# Swapping side chains on a minibinder for a thioredoxin-like fold

Our target was a thioredoxin-like fold domain-containing protein from Candidatus Hadarchaeia, possibly just one domain of it. The site was a patch of loops and neighboring helices, with both hydrophobic and basic side chains.

The target sequence: MADVRIEVFVAWPPTSQCKKLIDTVKKVVAEFGERIEVDIYYRGQPYPVEPTAGFIAARKTLFIPAILVDGKVLAEKELPTEETLREVIKNKLGVFT

The starting minibinder: SREEIIDLLDQAINAIQNIIYHLRDIEGDSDEIDEAERIARRIVEELSRGGDIDIIRYRVIELGRRLIRIIRGYPELRRLRRDLERLLREIEN

Predicted complex (target, then binder):
């Protein structure tokens, strides 16, 4: 079971900003190995896994692209920096730097 | 059937929102795109709370036709346009 769950919500087909968010998430998550689950949802398409309750509650009002960490919105419309995403993950995992 | 109409409206509003995202990606922010998004978000809200299907249907068709007019100038969005056109025809029938 993963220690942190990231959900990414993007357009179908993805826009350039959507692709950039996905690439950023994959790059940063690779630093933490299998402790991080990443689930990508495309608007109007079936979910590949059961979303968090937080995503379900927020999805109707979210601006795309969006990213949630453990069911809470981290950013929407504007992309987080790699640095911001890395720090959030480190804090969730309890990793000291 | 009623269930079929609701499903078609849901498909159309998702298609509309995906078009809006692509328009914003191409053109950036504009009052026209922002208004379209506000209308789309209201439609999603009304559909989710079981609002008047006839009113929702009218609003989806109106917004969808507006977007079709806008995206005719963008050949890269042709598939999205054709998909929305098909959905609107099904909704009107």
């Amino acid at each position: 079971m993963a220690d942190v769950r990231i959900e990414v919500f993007v357009a179908w087909p993805p826009t350039s900003q959507c692709k950039k968010l996905i690439d950023t998430v994959k790059k940063v998550v690779a630093e933490f190995g299998e402790r991080i689950e990443v689930d990508i949802y495309y608007r109007g398409q079936p979910y590949p896994v059961e979303p968090t309750a937080g995503f379900i509650a927020a999805r109707k009002t979210l601006f795309i692209p969006a990213i949630l960490v453990d069911g809470k919105v981290l950013a929407e419309k504007e992309l987080p920096t790699e640095e911001t995403l890395r720090e959030v993950i480190k804090n969730k995992l309890g990793v000291f730097t | 059937s009623r269930e079929e109409i609701i499903d078609l409206l849901d498909q159309a509003i998702n298609a509309i929102q995906n078009i809006i995202y692509h328009l914003r990606d191409i053109e950036g922010d504009s009052d026209e795109i922002d208004e379209a998004e506000r209308i789309a978000r209201r439609i999603v809200e009304e559909l989710s709370r079981g609002g008047d299907i006839d009113i929702i249907r009218y609003r989806v068709i109106e917004l969808g036709r507006r977007l079709i007019r806008i995206i005719r100038g963008y050949p890269e969005l042709r598939r999205l346009r054709r998909d929305l056109e098909r959905l609107l025809r099904e909704i009107e029938n």

On the binder's first helix, N14, Q17, N18 and Y21 gathered around target R43, while H22 and D25 met the target stretch from P13 to S16. On its second helix, E37, R41, V44 and S48 faced target K60 through F63. Every structure and binding effect here, however plausible, was computed rather than measured.

## 1. Q17E and Y21A

Together, Q17E and Y21A made predicted binding stronger. Both old residues had hydrogen-bonded to target R43, and the tyrosine had also rested against target A11, R43 and I64. Now E17 merely leaned on R43, and A21 on I64. Those losses hardly explained a gain, though perhaps an acid suited the basic surroundings or the ring had been crowded. This mutant became the working design.

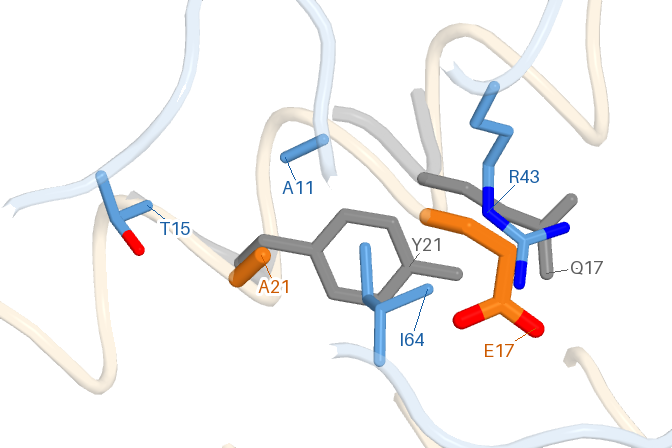
Y21A and Q17E near target A11, T15, R43 and I64, with old side chains gray, new ones orange and target residues blue. Throughout, dashed lines are the polar contacts of just the one model drawn; a bond that most other predictions lack is treated as absent in the text.

## 2. N14D and S48D

Think of N14D with S48D as a predicted upgrade to binding. Binder position 14 stayed against target R43 and G44 and added a salt bridge to R43. At position 48, serine had only grazed target K60, whereas aspartate formed a salt bridge with it. Either charge pair could have supplied the gain, and both swaps were kept.

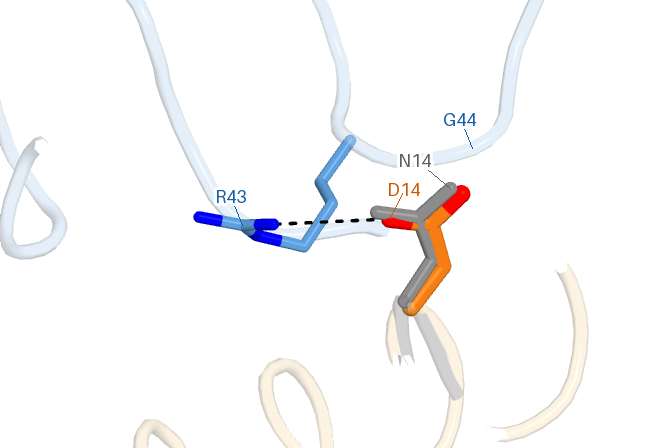
N14D beside target R43 and G44.

## 3. D29E, R41K and E45R

Under D29E, R41K and E45R, modelled binding improved. Binder position 41 stayed on target F63, but its hydrogen bond moved from the backbone of target T61 to that of L62, and its charge sat near the similarly positive target R43. Binder loop position 29 lost a faint touch on target K77, position 45 remained unengaged, and A21 settled against target I64. No single cause stood out, and all three swaps entered the working design.

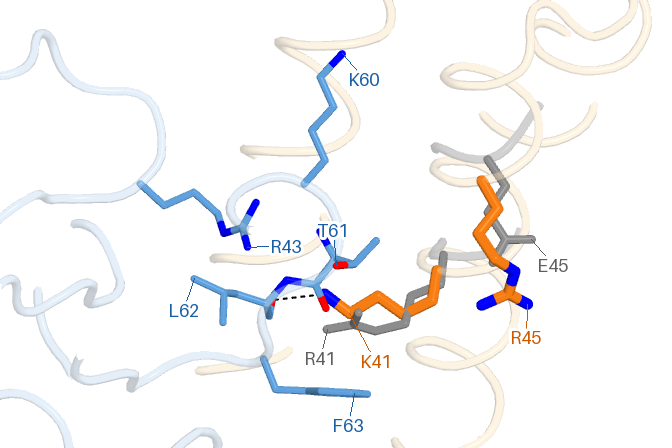
R41K and E45R with target R43, K60, T61, L62 and F63.

## 4. E27F and E35D

Carrying E27F and E35D, the binder was expected to attach about as firmly. Neither position, on the first and second helices respectively, held a steady target contact before or after, so the new ring apparently had nothing to grip. The working design stayed as it was.

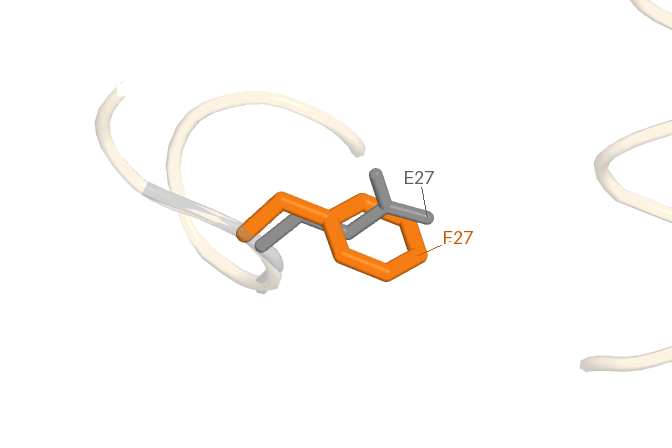
E27F, with no target residue close enough to draw.

## 5. D14I and G51A

The mutant with D14I and G51A was predicted to be looser than the working design, and was dropped. By now, binder D14 had salt bridges to both target R43 and R59. Isoleucine still lay against R43 and G44 but had no charge to offer, which probably mattered more than the swap at 51, a loop position off the interface. New links from binder E17 to target R43, and binder D25 to the target Q17 backbone, evidently fell short of compensating.

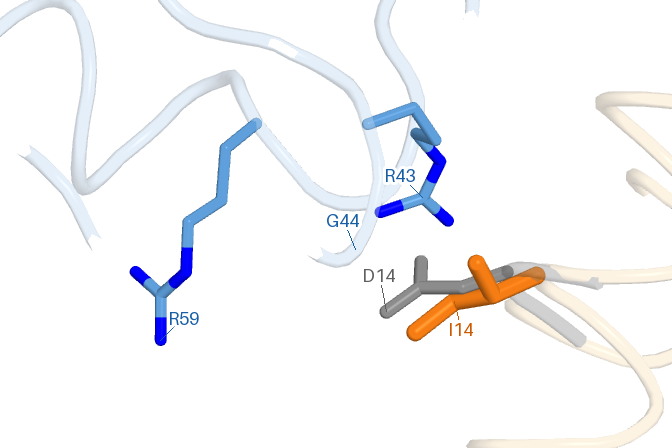
D14I with target R43, G44 and R59.

## 6. R49A and E62R

R49A and E62R made computed binding essentially no different. These swaps altered charges on the binder's second and third helices, but neither position engaged the target in either form. Neither swap was kept.

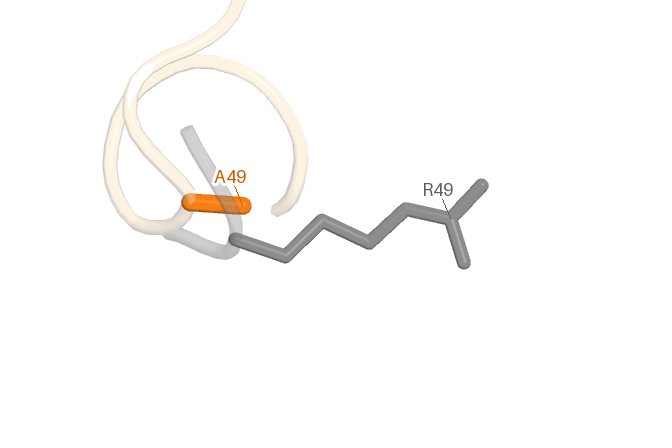
R49A, with no target residue within drawing distance.

## 7. I61L and L87E

Think of I61L with L87E as neutral for predicted binding. Both lay off the interface, on the third and fourth helices. Elsewhere, binder D25 gained a hydrogen bond to the target Q17 backbone, while D14 lost its bridge to target R59, changes that may have offset each other. The working design stood.

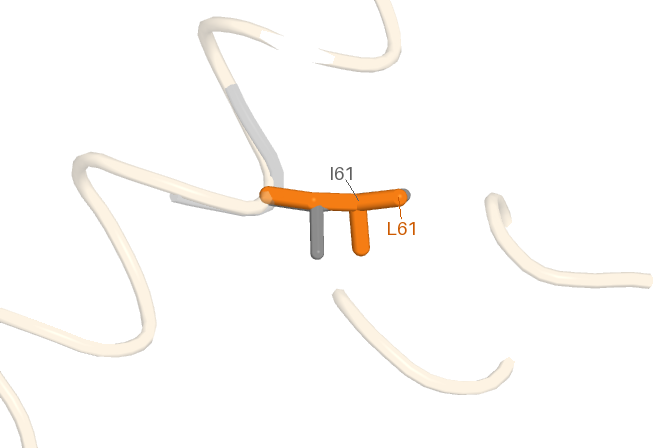
I61L, with no target residue near enough to show.

## 8. H22F and D48N

Under H22F and D48N, predicted binding was severely impaired. Binder H22 had hydrogen-bonded to the backbone of target P13. Phenylalanine spread across target P13, P14 and T15, but its ring could not make that bond. Meanwhile, neutral N48 gave up the salt bridge to target K60, although binder D10 picked one up. Either loss, or both, could have done the damage, and the mutant was discarded.

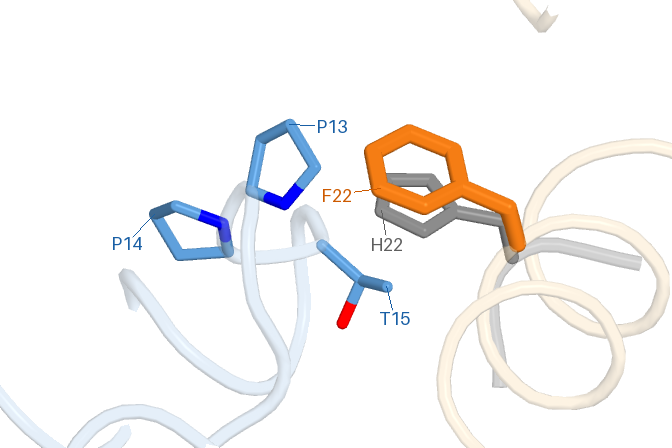
H22F against target P13, P14 and T15.

## 9. A15I, R49A and Y74E

With A15I, R49A and Y74E, the binder was modelled as holding on with similar firmness. None of these positions made a lasting target contact, before or after. Even position 15, right beside binder D14, gained none from its extra bulk. These swaps were left behind.

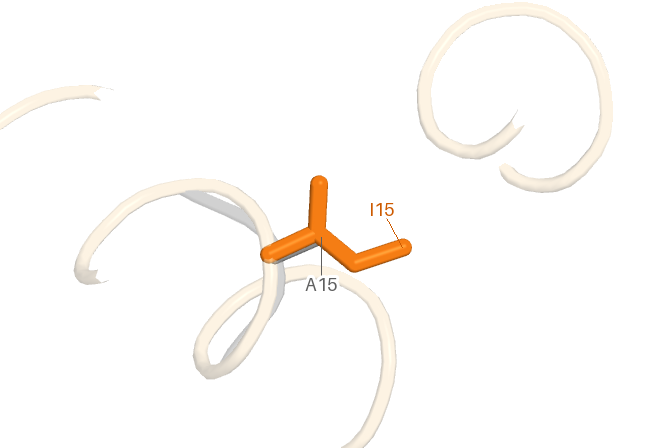
A15I, with no target residue close enough to appear.

## 10. D14F and R24F

For D14F with R24F, the prediction was a far looser binder. F14 remained against target R43 and G44 but lost the bridges to R43 and R59. F24 still touched target K77, now without the arginine's like charge. Neither that relief nor the E17 and D25 links also seen in mutant 5 rescued it. The missing acid was again my suspect, though the swaps were not separated, and neither was kept.

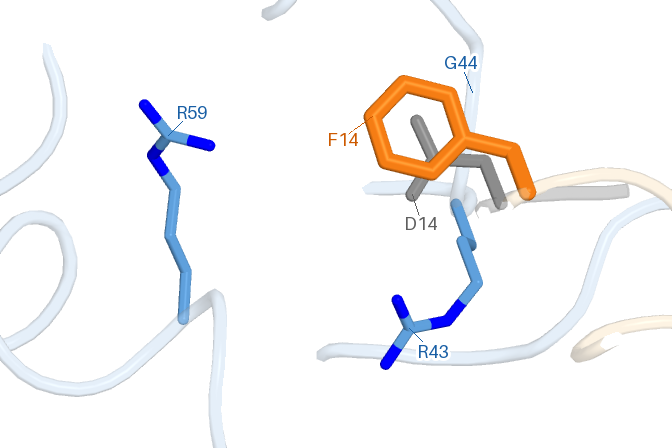
D14F with target R43, G44 and R59.

## 11. I71V and R79G

I71V and R79G made little difference to predicted binding. Both shortened side chains that had no steady hold on the target, in the third and fourth helices. Glycine can destabilize a helix, but no binding penalty showed here. The working design was unchanged.

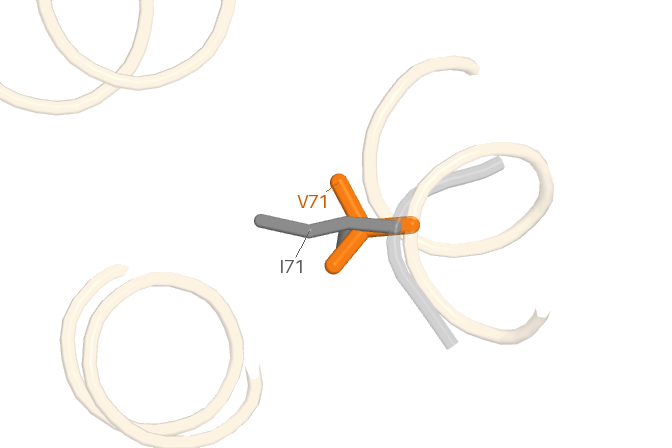
I71V, with no target residue in drawing range.

## 12. R24Q and E62R

Think of R24Q with E62R as another neutral pair in the predictions. Glutamine removed a positive charge near target K77, but also most of the contact with it, perhaps an even trade. Binder position 62 again stayed clear of the target. Neither swap went forward.

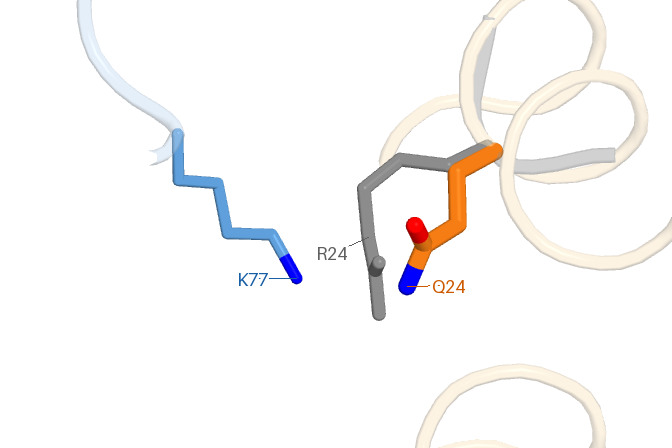
R24Q beside target K77.

## 13. N18S and E37R

Under N18S and E37R, computed binding was badly impaired, and the mutant could not be placed reliably on the target. I could therefore reason only from the old contacts. Binder N18 had nestled against target A11, W12 and R43, hydrogen-bonding to the backbones of W12 and R43. Binder E37 had rested on target F63 and paired with K77. Serine may have been too short, and arginine may have repelled K77. Both swaps were rejected.

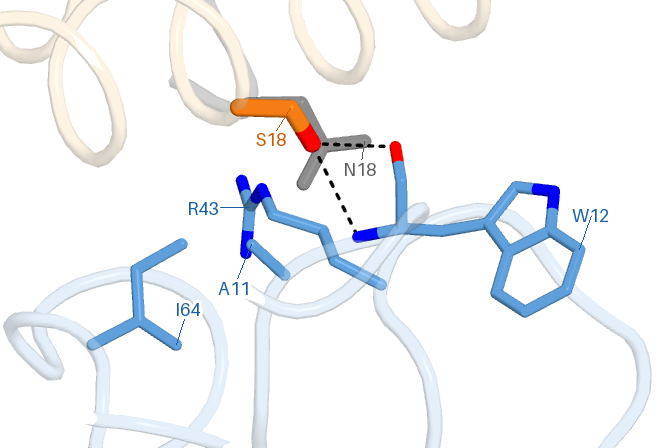
N18S with target A11, W12, R43 and I64.

## 14. D14E and E37A

Carrying D14E and E37A, the binder was expected to attach less firmly. E14 kept the bridges to target R43 and R59 and added a hydrogen bond to the G44 backbone. A37, however, lost the bridge to target K77 and scarcely reached F63. Elsewhere, binder R24 met target F63, and binder D25 bonded to the target Q17 backbone. Losing E37 seemed the likelier cause, though a cost from the longer acid at 14 remained possible. The working design stood.

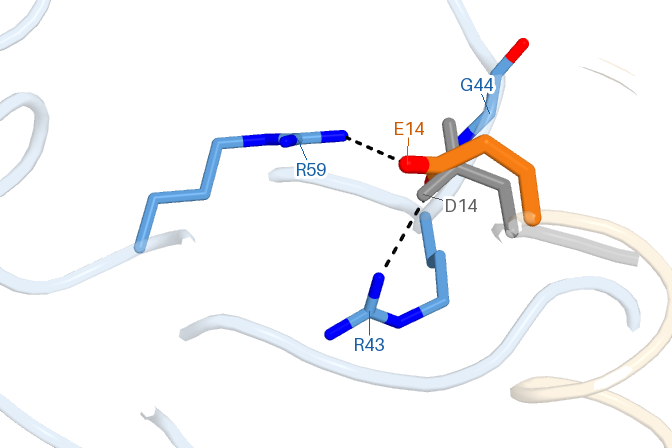
D14E with target R43, G44 and R59.

## 15. N18D, A21K and V44I

N18D, A21K and V44I gave a binder predicted to be much looser, with no trustworthy bound arrangement. Aspartate lacked the amide donor that binder N18 could offer the target backbone. Lysine put a long, charged chain where A21 had met hydrophobic target I64, and isoleucine added bulk where V44 had met target K60. Any of these might have contributed, and none was kept.

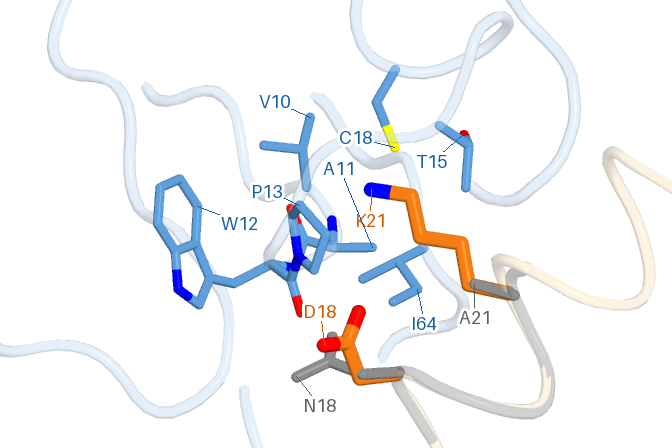
N18D and A21K laid onto the earlier design's pose, near target residues including A11, W12, P13, T15 and I64.

## 16. R24D and D25N

R24D and D25N left predicted binding about the same. D24 turned a like-charge encounter with target K77 into a salt bridge. N25 still touched target T15 and bonded to S16, but its backbone partner shifted from target S16 to Q17. A gain and a loss may have cancelled, or both effects were small. The mutant was not adopted.

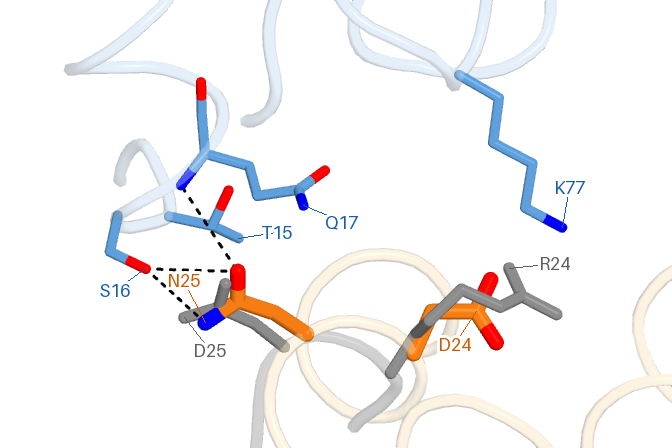
D25N and R24D with target T15, S16, Q17 and K77.

## 17. D14Q and K41L

Think of D14Q with K41L as a large predicted downgrade. Q14 hydrogen-bonded to the target G44 backbone but lost the bridges to R43 and R59, although binder E17 now paired with R43. L41 rested on target T61, giving up the L62 backbone bond and the F63 contact. Losses on either helix could have been responsible, and the mutant was set aside.

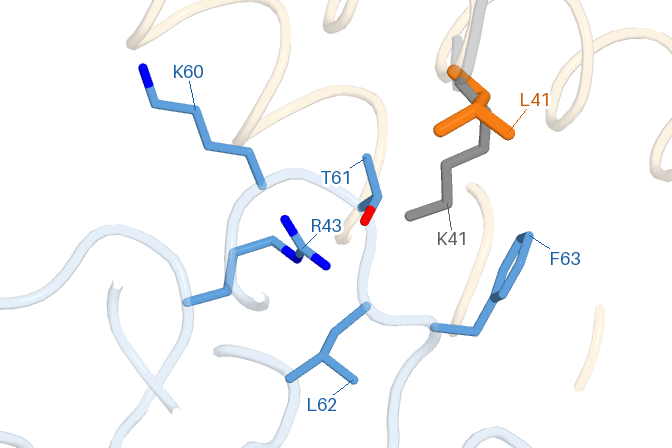
K41L with target R43, K60, T61, L62 and F63.

## What this target wanted

The best design was mutant 3, carrying N14D, Q17E, Y21A, D29E, R41K, E45R and S48D. It was predicted to bind far better than the start, with a confidently modelled interface.

Its sequence: SREEIIDLLDQAIDAIENIIAHLRDIEGESDEIDEAERIAKRIVRELDRGGDIDIIRYRVIELGRRLIRIIRGYPELRRLRRDLERLLREIEN

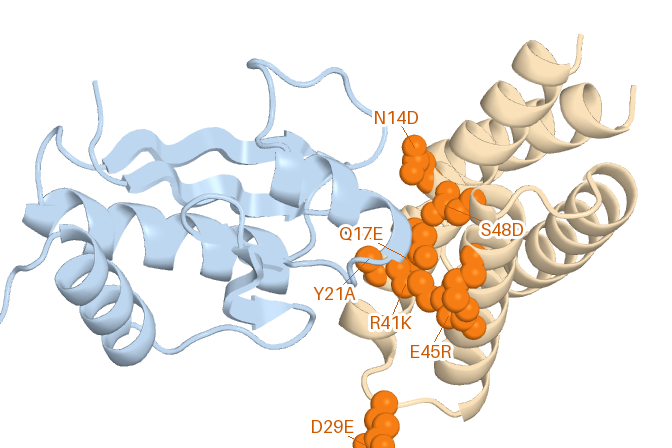
The final complex, target pale blue and binder pale orange, with side chains that differ from the start as orange spheres.

The predictions favored acids facing the target's basic residues: binder D14 at R43 and R59, D48 at K60, and E37 at K77. They also favored side chains able to hydrogen-bond to the target backbone: binder N18 at W12 and R43, H22 at P13, and K41 at L62, with aspartate or, alongside D24, asparagine at 25. Small A21 against target I64 and V44 against target K60 completed the interface. Binder position 24 tolerated several polar residues, and swaps confined to positions off the interface changed little.

Because swaps always came in groups, the warnings were inferences. Still, the predictions argued against removing the acid at binder 14, 37 or 48, replacing N18, putting lysine at 21, or trading the hydrogen bonds at 22 and 41 for purely hydrophobic contact.